# Nanobody variants against a Thermus nucleotidyltransferase domain protein

The surface that this nanobody covers on its target, a nucleotidyltransferase domain protein from Thermus, is assembled from helices, strands and loops. It includes two consecutive tryptophans, a phenylalanine and several leucines, along with arginines and acidic residues.

Target sequence: MLSEALRRRQAEWEALLEEARAYAHRVREALGEARVYLFGSVARGEFNLESDIDLLVVSPHLPQDPLEGLALLHRLGGGRVEPRGLLPEEFARLEAKGALWWLEGAKEL

Starting nanobody: QLQLVESGGGLVQAGGSMRLSCAASRNIADNYVGWHRQAPGKQRELVAKINGTGTPYADSVKGRFTISRDNTKNTVYLQMNSLKVEDTAVYYCAAFENSAFEVYWGQGTQVTVSS

Modelled complex:
């Protein structure tokens, strides 16, 4: 028999995941082509009441200026979503350098 | 700026053991931390990671290497057992910091395994 606390914890996690998926949907509506990765404490299941939903958005349609890109991504988000953006060529350069090792195993939404 | 300093490398005979340390300039308990290595003429590869998702060890070291952390010392370790000549490389510690969205690297420590 599962404990009530474990069931409640699972339900909280599923709600955060659903919020992340809803954000990814809004990103694709706004930008078209986009890959969205969930990482950080929510991805690990180590969240609390104050945890952000950490997301990496990779899209060729993000503004070239990183500050403009971040502002766009925050306008699409809610209060708990903490987005970061990369252009595909930036992602590829970081991947080629081995600088995205922390993203391995992240959940693509 | 987060600074990382590796230590513990050196010369060891095949079959031996060695423990690497990665000392951080501040608390890294919530950071993704990884050990990487680069052999001469090879690309740098992730060997082990902690606080990440997915598989924590490369297949080539599974069962022989163990990553661990001592948060009271801001230090991450790599315990390497049953060392092989092909484990010869420069070993690097790296940490990802989400707040800065940056990866910080140490200077590396040489591990040489002789037959």
């Amino acid at each position: 028999m599962l404990s009530e606390a474990l069931r409640r914890r699972q339900a909280e996690w599923e709600a955060l995941l659903e919020e992340a998926r809803a954000y990814a949907h809004r990103v694709r509506e706004a930008l078209g082509e986009a890959r969205v990765y969930l990482f950080g404490s929510v991805a690990r299941g180590e969240f609390n009441l104050e945890s952000d939903i950490d997301l990496l958005v990779v899209s060729p349609h993000l503004p070239q200026d990183p500050l403009e890109g971040l502002a766009l991504l925050h306008r699409l988000g809610g209060g708990r979503v903490e987005p970061r953006g990369l252009l595909p060529e930036e992602f590829a350069r970081l991947e080629a350098k081995g600088a995205l090792w922390w993203l391995e195993g992240a959940k693509e939404l | 700026q987060l600074q990382l300093v590796e230590s513990g490398g050196g010369l060891v005979q095949a079959g031996g053991s060695m423990r690497l340390s990665c000392a951080a300039s501040r608390n890294i308990a919530d950071n993704y931390v990884g050990w990487h290595r680069q052999a001469p003429g090879k690309q740098r590869e992730l060997v082990a990671k902690i606080n990440g998702t997915g598989t924590p060890y490369a297949d080539s070291v599974k069962g022989r290497f163990t990553i661990s952390r001592d948060n009271t010392k801001n230090t991450v370790y790599l315990q390497m057992n049953s060392l092989k000549v092909e484990d010869t490389a420069v070993y690097y510690c790296a940490a990802f910091e989400n707040s800065a969205f940056e990866v910080y690297w140490g200077q590396g420590t040489q591990v040489t395994v002789s037959s």

All structures and binding outcomes here are computed predictions, and none comes from an experiment. Residues are numbered sequentially along each chain, not by an antibody scheme.

In the starting design, which is the initial running best, target Trp101 is surrounded by the binder's Tyr32 in CDR1, Ala94, Phe96 and Val103 in CDR3, and framework residues His36, Leu46 and Trp105. CDR3 also reaches target Phe39, Asp54, Arg84 and Trp102, while CDR2 hydrogen-bonds to the target backbone.

## CDR3 and the target's tryptophan pair

Design 1 combines F96W and F101V. Binder Phe96 lies against target Phe39, Trp101 and Trp102, and binder Phe101 against target Arg84 and Trp102. Predicted affinity falls sharply. The variant has no reliable bound structure, so its contacts are unknown, but enlarging one ring and removing the other may spoil the fit around target Trp102.

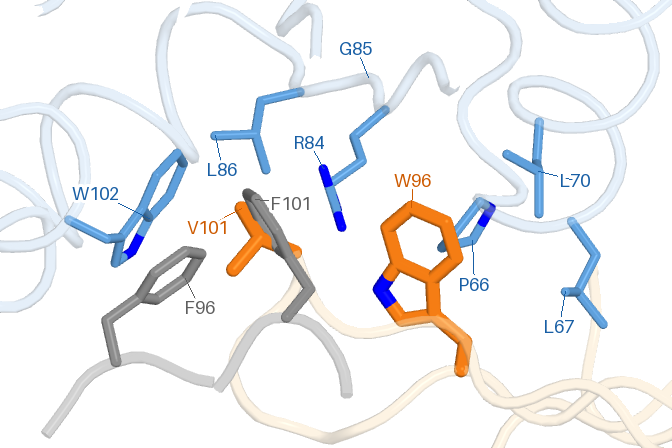
F96W and F101V near target Arg84, Leu86 and Trp102, with old side chains in gray, new ones in orange and target residues in blue. Dashes in these pictures mark polar contacts in a single prediction; the description keeps to bonds found in a majority of the models.

Design 2 pairs F96W with T53S in CDR2, where binder Thr53 hydrogen-bonds to the backbone of target Gly105 and Ala106. The pair is predicted to weaken binding greatly, and the nanobody cannot be placed with confidence. Tryptophan may be too bulky for position 96, although it is never tested alone.

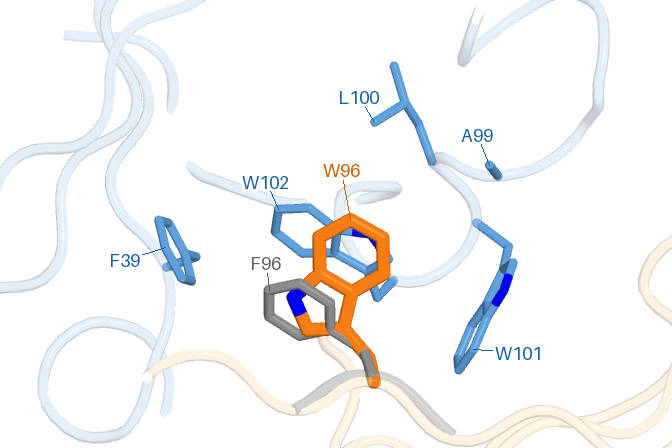
F96W, overlaid on the earlier pose, beside target Phe39, Trp101 and Trp102.

Design 3 applies F96Y and F101I to the two binder rings that share target Trp102. A large reduction in affinity is expected, with no dependable model of the complex. The added hydroxyl may be hard to bury among aromatic residues, or isoleucine may be a poor substitute for a flat ring.

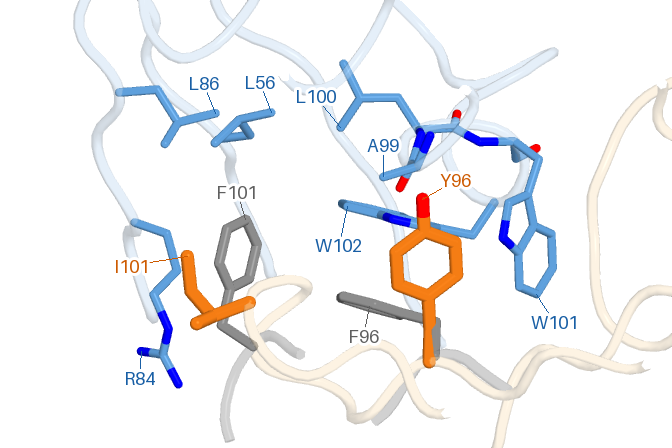
F96Y and F101I, overlaid on the earlier pose, with target Arg84, Trp101 and Trp102.

Design 4 makes F101Q, at the contact with target Arg84 and Trp102, and V103F, where binder Val103 touches target Trp101. Predicted affinity falls steeply, and the binding geometry is uncertain. A polar amide at a largely hydrophobic site and crowding of target Trp101 are both plausible causes.

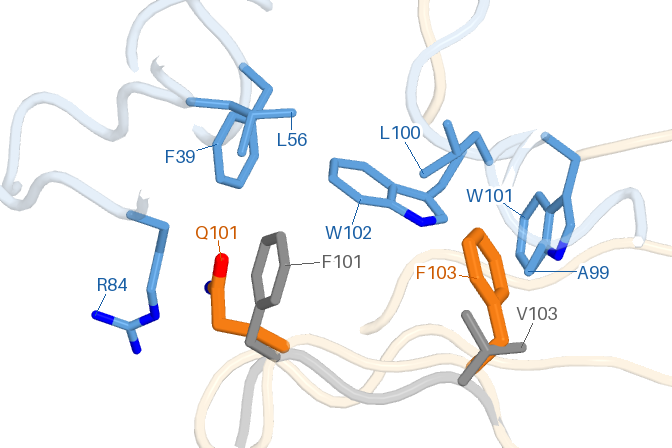
F101Q and V103F, overlaid on the earlier pose, with target Arg84, Trp101 and Trp102.

## CDR1 and the aromatic patch

Design 5 carries Y32K and F101L. Binder Tyr32 hydrogen-bonds to the backbone of target Gly40 and rests against Arg44, Trp101 and Trp102, the last of which binder Phe101 also touches. These mutations are expected to reduce affinity greatly. No clear pose emerges, but two aromatic rings are gone, and the lysine may be repelled by target Arg44.

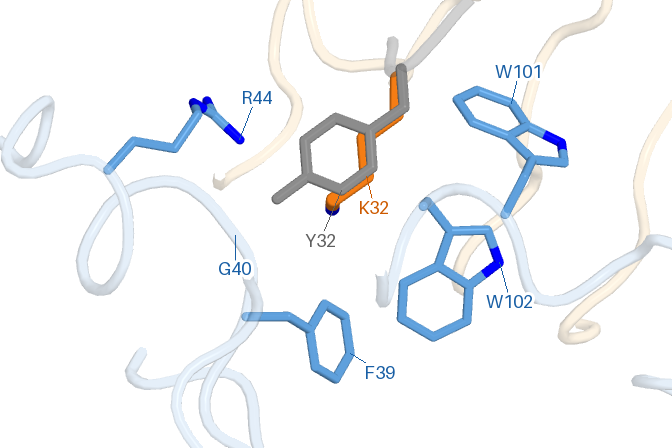
Y32K among target Gly40, Arg44, Trp101 and Trp102.

Design 6 changes the same tyrosine beside target Gly40 on its own, with Y32W. It is predicted to weaken binding, and its placement is unreliable. Aromatic character alone seems insufficient here, perhaps because tryptophan is larger and lacks the hydroxyl.

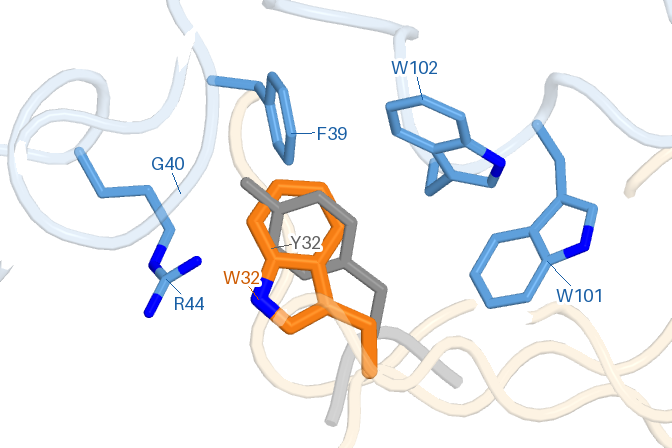
Y32W beside target Phe39, Gly40, Arg44 and Trp102.

Design 7 introduces Y32R and F101Y, replacing the binder rings that lie against target Arg44 and Arg84, respectively. Predicted affinity falls far below that of the running best. Without a trustworthy structure the cause is speculative: the new arginine faces a like charge, and the new hydroxyl may lack a partner.

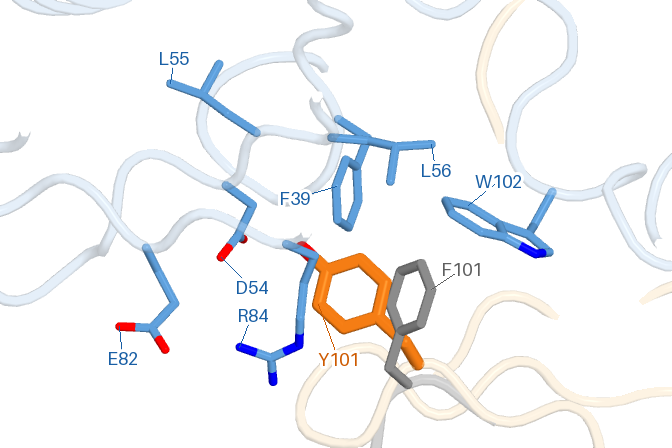
F101Y, overlaid on the earlier pose, near target Leu56, Arg84 and Trp102.

## The charged edges at target Arg44 and Asp54

Design 8 combines N51H in CDR2 with A95K in CDR3. Binder Asn51 only grazes target Arg44, and binder Ala95 has similarly little contact with target Trp101. Predicted affinity rises, and both mutations enter the running best.

Binder His51 now lies against target Arg44, while binder Lys95 remains marginal. Elsewhere, binder Thr53 gains packing and a hydrogen bond with target Glu46, and binder Phe101 reaches target Leu86. In exchange, binder Tyr32 and Phe96 lose their packing with target Arg44 and Phe39, respectively, and binder Lys49 loses its bond to the backbone of target Glu104. The histidine ring may offer arginine a broader surface, but neither mutation is isolated.

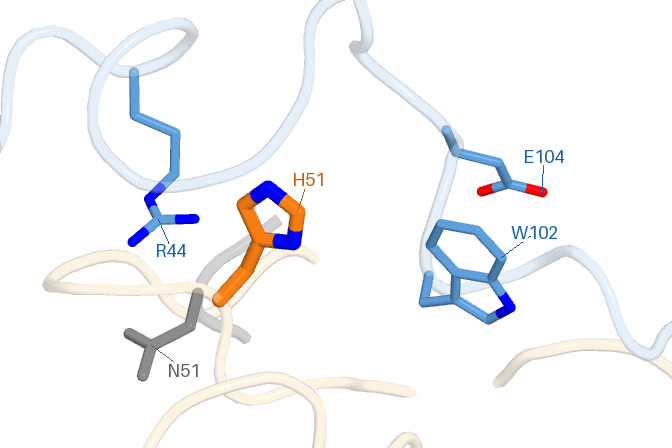
N51H with target Arg44, Trp102 and Glu104.

Design 9 makes the single mutation N98K. Binder Asn98 touches target Phe39, hydrogen-bonds to Asp54 and uses its backbone to bond to Arg84. The change is predicted to strengthen binding and is carried forward. Lysine keeps the contact with target Phe39 and lies against Asp54, forming a salt bridge. Its long, positively tipped chain probably suits a site where an aromatic ring neighbours a carboxylate.

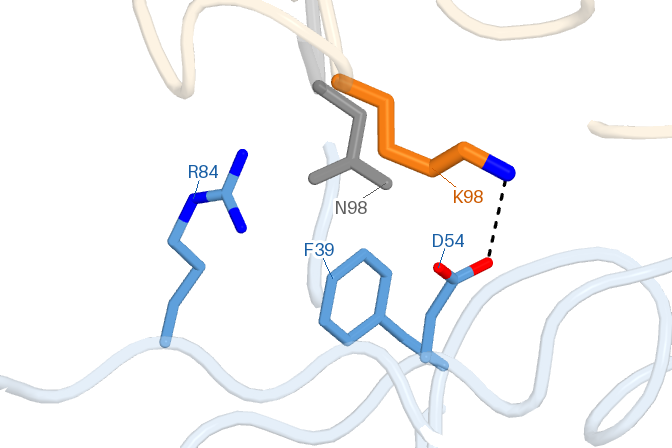
N98K with target Phe39, Asp54 and Arg84.

## The aromatic core and its CDR2 flank

Design 10 joins Y32W and F101L. In the running best, binder Tyr32 hydrogen-bonds to target Arg44 and the Gly40 backbone and touches Trp102, while binder Phe101 sits among target Leu56, Arg84, Leu86 and Trp102. The pair is expected to reduce affinity substantially.

Binder Trp32 touches target Gly40 and Trp102 but makes neither hydrogen bond, and binder Leu101 misses target Leu56. Target Trp101 also loses its contact with binder Val103. These losses appear to outweigh new contacts from binder Lys49 to target Trp101 and from binder His51 to target Arg44.

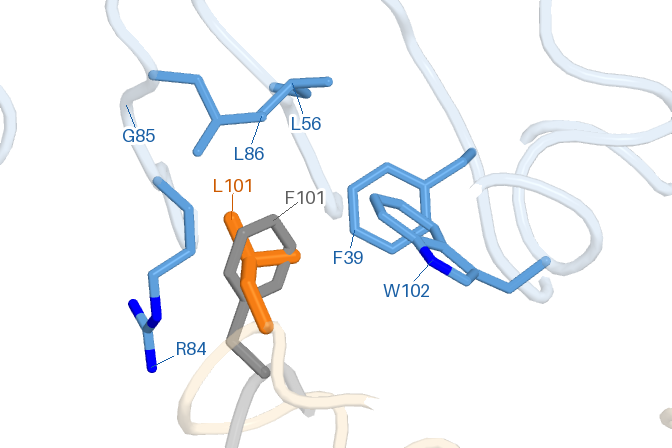
F101L among target Leu56, Arg84, Leu86 and Trp102.

Design 11 carries K49L and F96V. Binder Lys49 forms a salt bridge with target Glu104 and bonds to the Trp101 backbone, and binder Phe96 contacts both target tryptophans. Predicted affinity falls sharply, leaving no credible pose. Leucine cannot make lysine's polar contacts and valine covers less surface than phenylalanine, so either could be responsible.

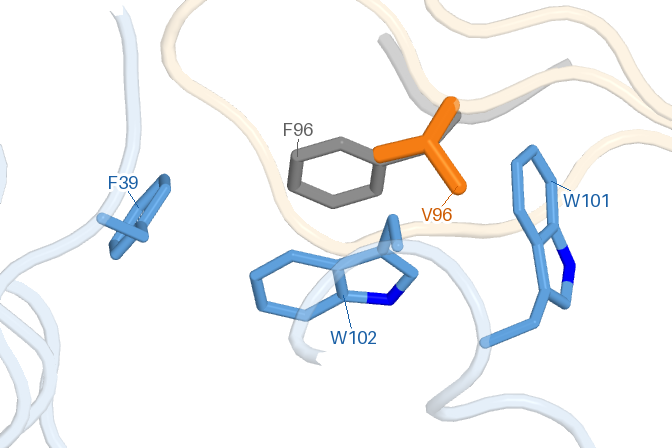
F96V, overlaid on the earlier pose, with target Phe39, Trp101 and Trp102.

Design 12 makes T53N and V103W. Binder Thr53 rests on target Glu46 and hydrogen-bonds to it through both side chain and backbone, while binder Val103 meets target Trp101. Binding is predicted to weaken greatly, and the complex is poorly defined. As in design 4, a large ring at binder position 103 may crowd the target tryptophan, though the accompanying mutation could also matter.

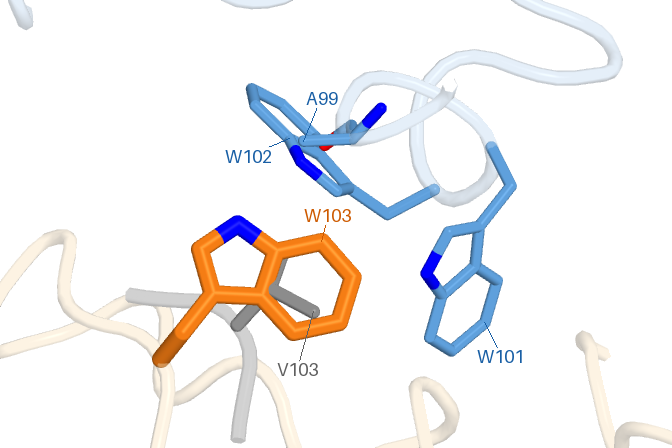
V103W beside target Ala99, Trp101 and Trp102.

Design 13 combines F96Y, facing the target tryptophans, with F101N, in the pocket lined by target Leu56 and Leu86. The result is a large fall in predicted affinity. New contacts cannot be assigned, but both mutations add polarity where the target probably favors hydrocarbon.

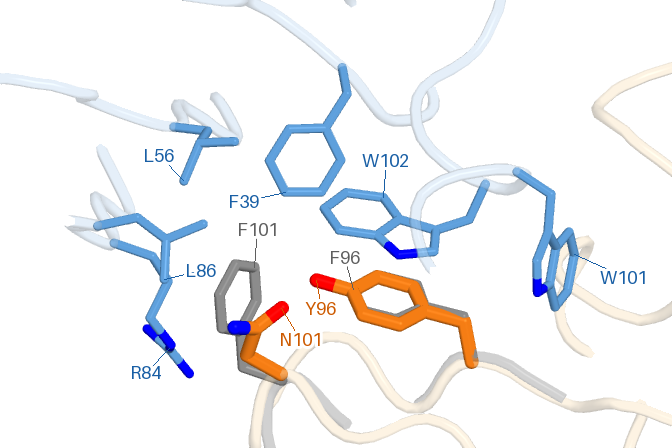
F96Y and F101N, overlaid on the earlier pose, with target Leu56, Leu86, Trp101 and Trp102.

Design 14 introduces T53P at the contact with target Glu46 and F96K at the contact with target Trp101 and Trp102. Together they are expected to reduce affinity severely, and no bound arrangement is convincing. Proline lacks both the hydroxyl and the backbone NH of threonine, and lysine may bury a charge in the aromatic core.

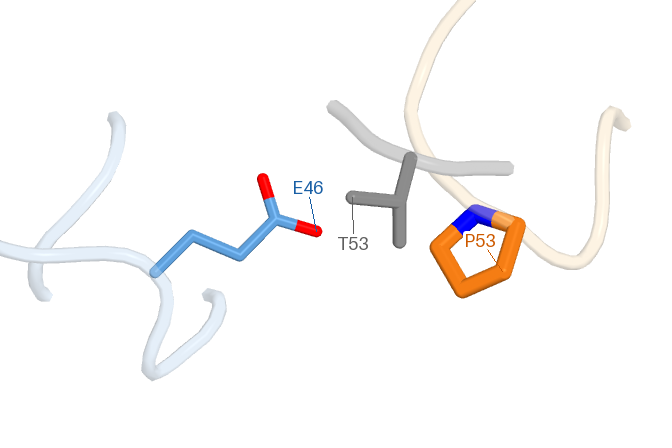
T53P, overlaid on the earlier pose, next to target Glu46.

Design 15 makes F101V alone, replacing the ring that spans target Leu56, Arg84, Leu86 and Trp102. Predicted affinity falls. Valine keeps these partners except Leu56, just as leucine does in design 10, which suggests that the ring's reach matters. Binder His36, His51 and Val103 gain contacts with target Trp101, Trp102 and Ala99, respectively, apparently without compensating.

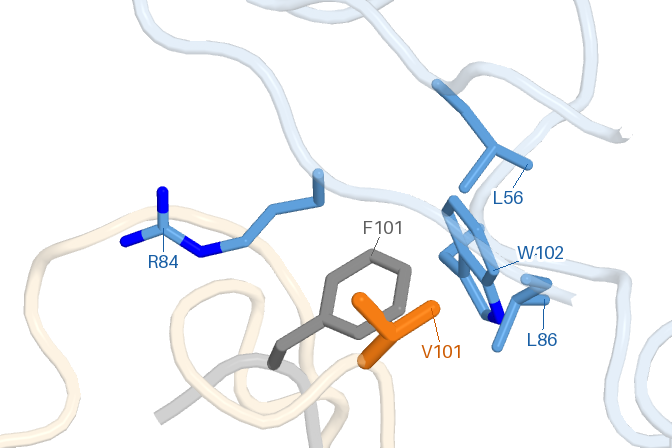
F101V among target Leu56, Arg84, Leu86 and Trp102.

Design 16 carries G52L, at a binder glycine that only brushes target Arg44 and Glu46. The mutation is predicted to weaken binding. Leucine settles against target Glu46, and the backbone of binder Thr53 loses its hydrogen bond to that residue. A nonpolar contact with a carboxylate may be poor compensation for that bond.

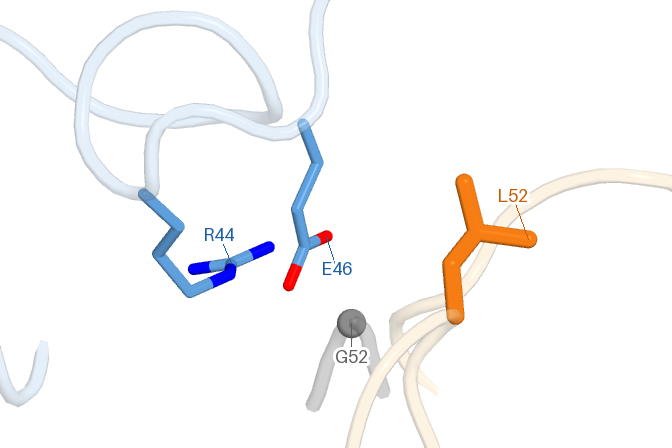
G52L with target Arg44 and Glu46.

Design 17 pairs Y32F with V103Y, altering the binder tyrosine that bonds to target Gly40 and Arg44 and the valine beside target Trp101. Predicted affinity falls a long way, with no reliable pose to inspect. Loss of the hydroxyl at binder position 32 and added bulk at 103 are both possible explanations.

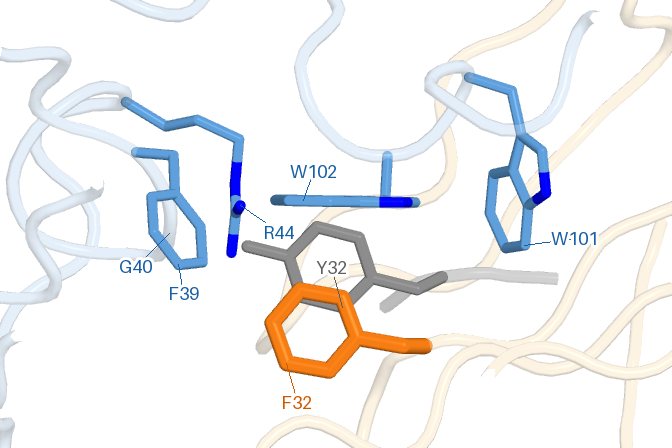
Y32F near target Gly40, Arg44, Trp101 and Trp102.

Design 18 combines G52K and P56S in CDR2. Binder Gly52 lies at the fringe of target Arg44 and Glu46, and binder Pro56 has no consistent target contact. The pair is expected to enhance affinity and joins the running best.

The new residues make only glancing contact, binder Lys52 with target Ser41 and Arg44, and binder Ser56 with target Glu104. Binder Tyr32 gains packing with target Phe39 and Trp101 but loses its bond to Arg44, and binder Lys49 also comes to rest on target Trp101. Binder Thr53 loses its packing and backbone bond with target Glu46, so that bond is evidently dispensable. The direct contacts do not explain the gain, which may reflect a shift in the loop caused by either mutation.

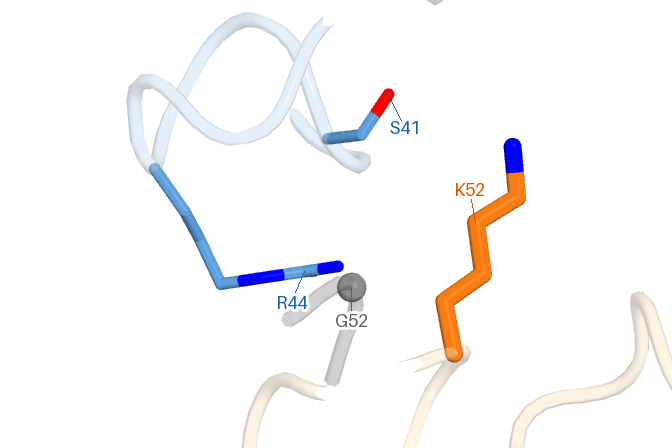
G52K near target Ser41 and Arg44, with the earlier binder overlaid on the new pose.

## The interface as a whole

Design 18 is the best overall, carrying N51H, G52K, P56S, A95K and N98K. Its predicted affinity is far above that of the start, and its interface is modelled with moderate confidence.

Final nanobody: QLQLVESGGGLVQAGGSMRLSCAASRNIADNYVGWHRQAPGKQRELVAKIHKTGTSYADSVKGRFTISRDNTKNTVYLQMNSLKVEDTAVYYCAKFEKSAFEVYWGQGTQVTVSS

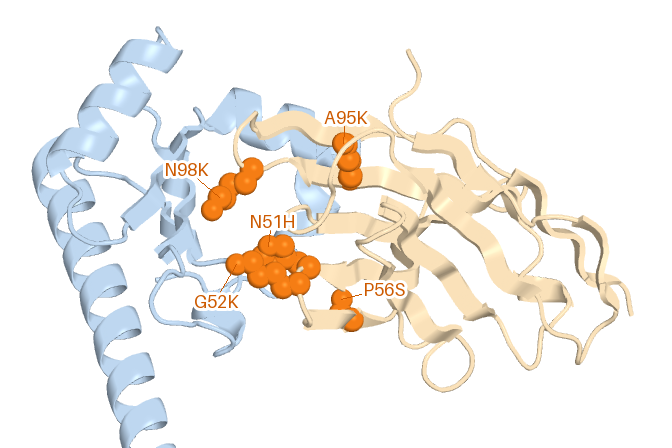
The final complex, with the target in pale blue, the binder in pale orange and the side chains that differ from the start as orange spheres.

The predictions favor a closely fitted core around target Trp101 and Trp102. On the binder, this means a hydrogen-bonding tyrosine at 32, phenylalanine at 96, a phenylalanine at 101 that reaches target Leu56, and a compact valine at 103, supported by His36, Leu46, Ala94 and Trp105. Every design that alters binder position 32, 96, 101 or 103 lowers predicted affinity, although only 32 and 101 are tested singly.

Around this core, the predictions favor complementary polar groups. In the final model, binder Lys98 forms salt bridges with target Asp52 and Asp54, binder Lys49 pairs with target Glu104, binder His51 packs and hydrogen-bonds with target Arg44, and binder Thr53 and Gly54 bond to target Glu46. Of the retained mutations, only N98K shows a benefit in isolation. The predictions argue against leucine at binder position 52 and against enlarging, shrinking or adding polarity to the core side chains, and they place the room for improvement at the interface's edges.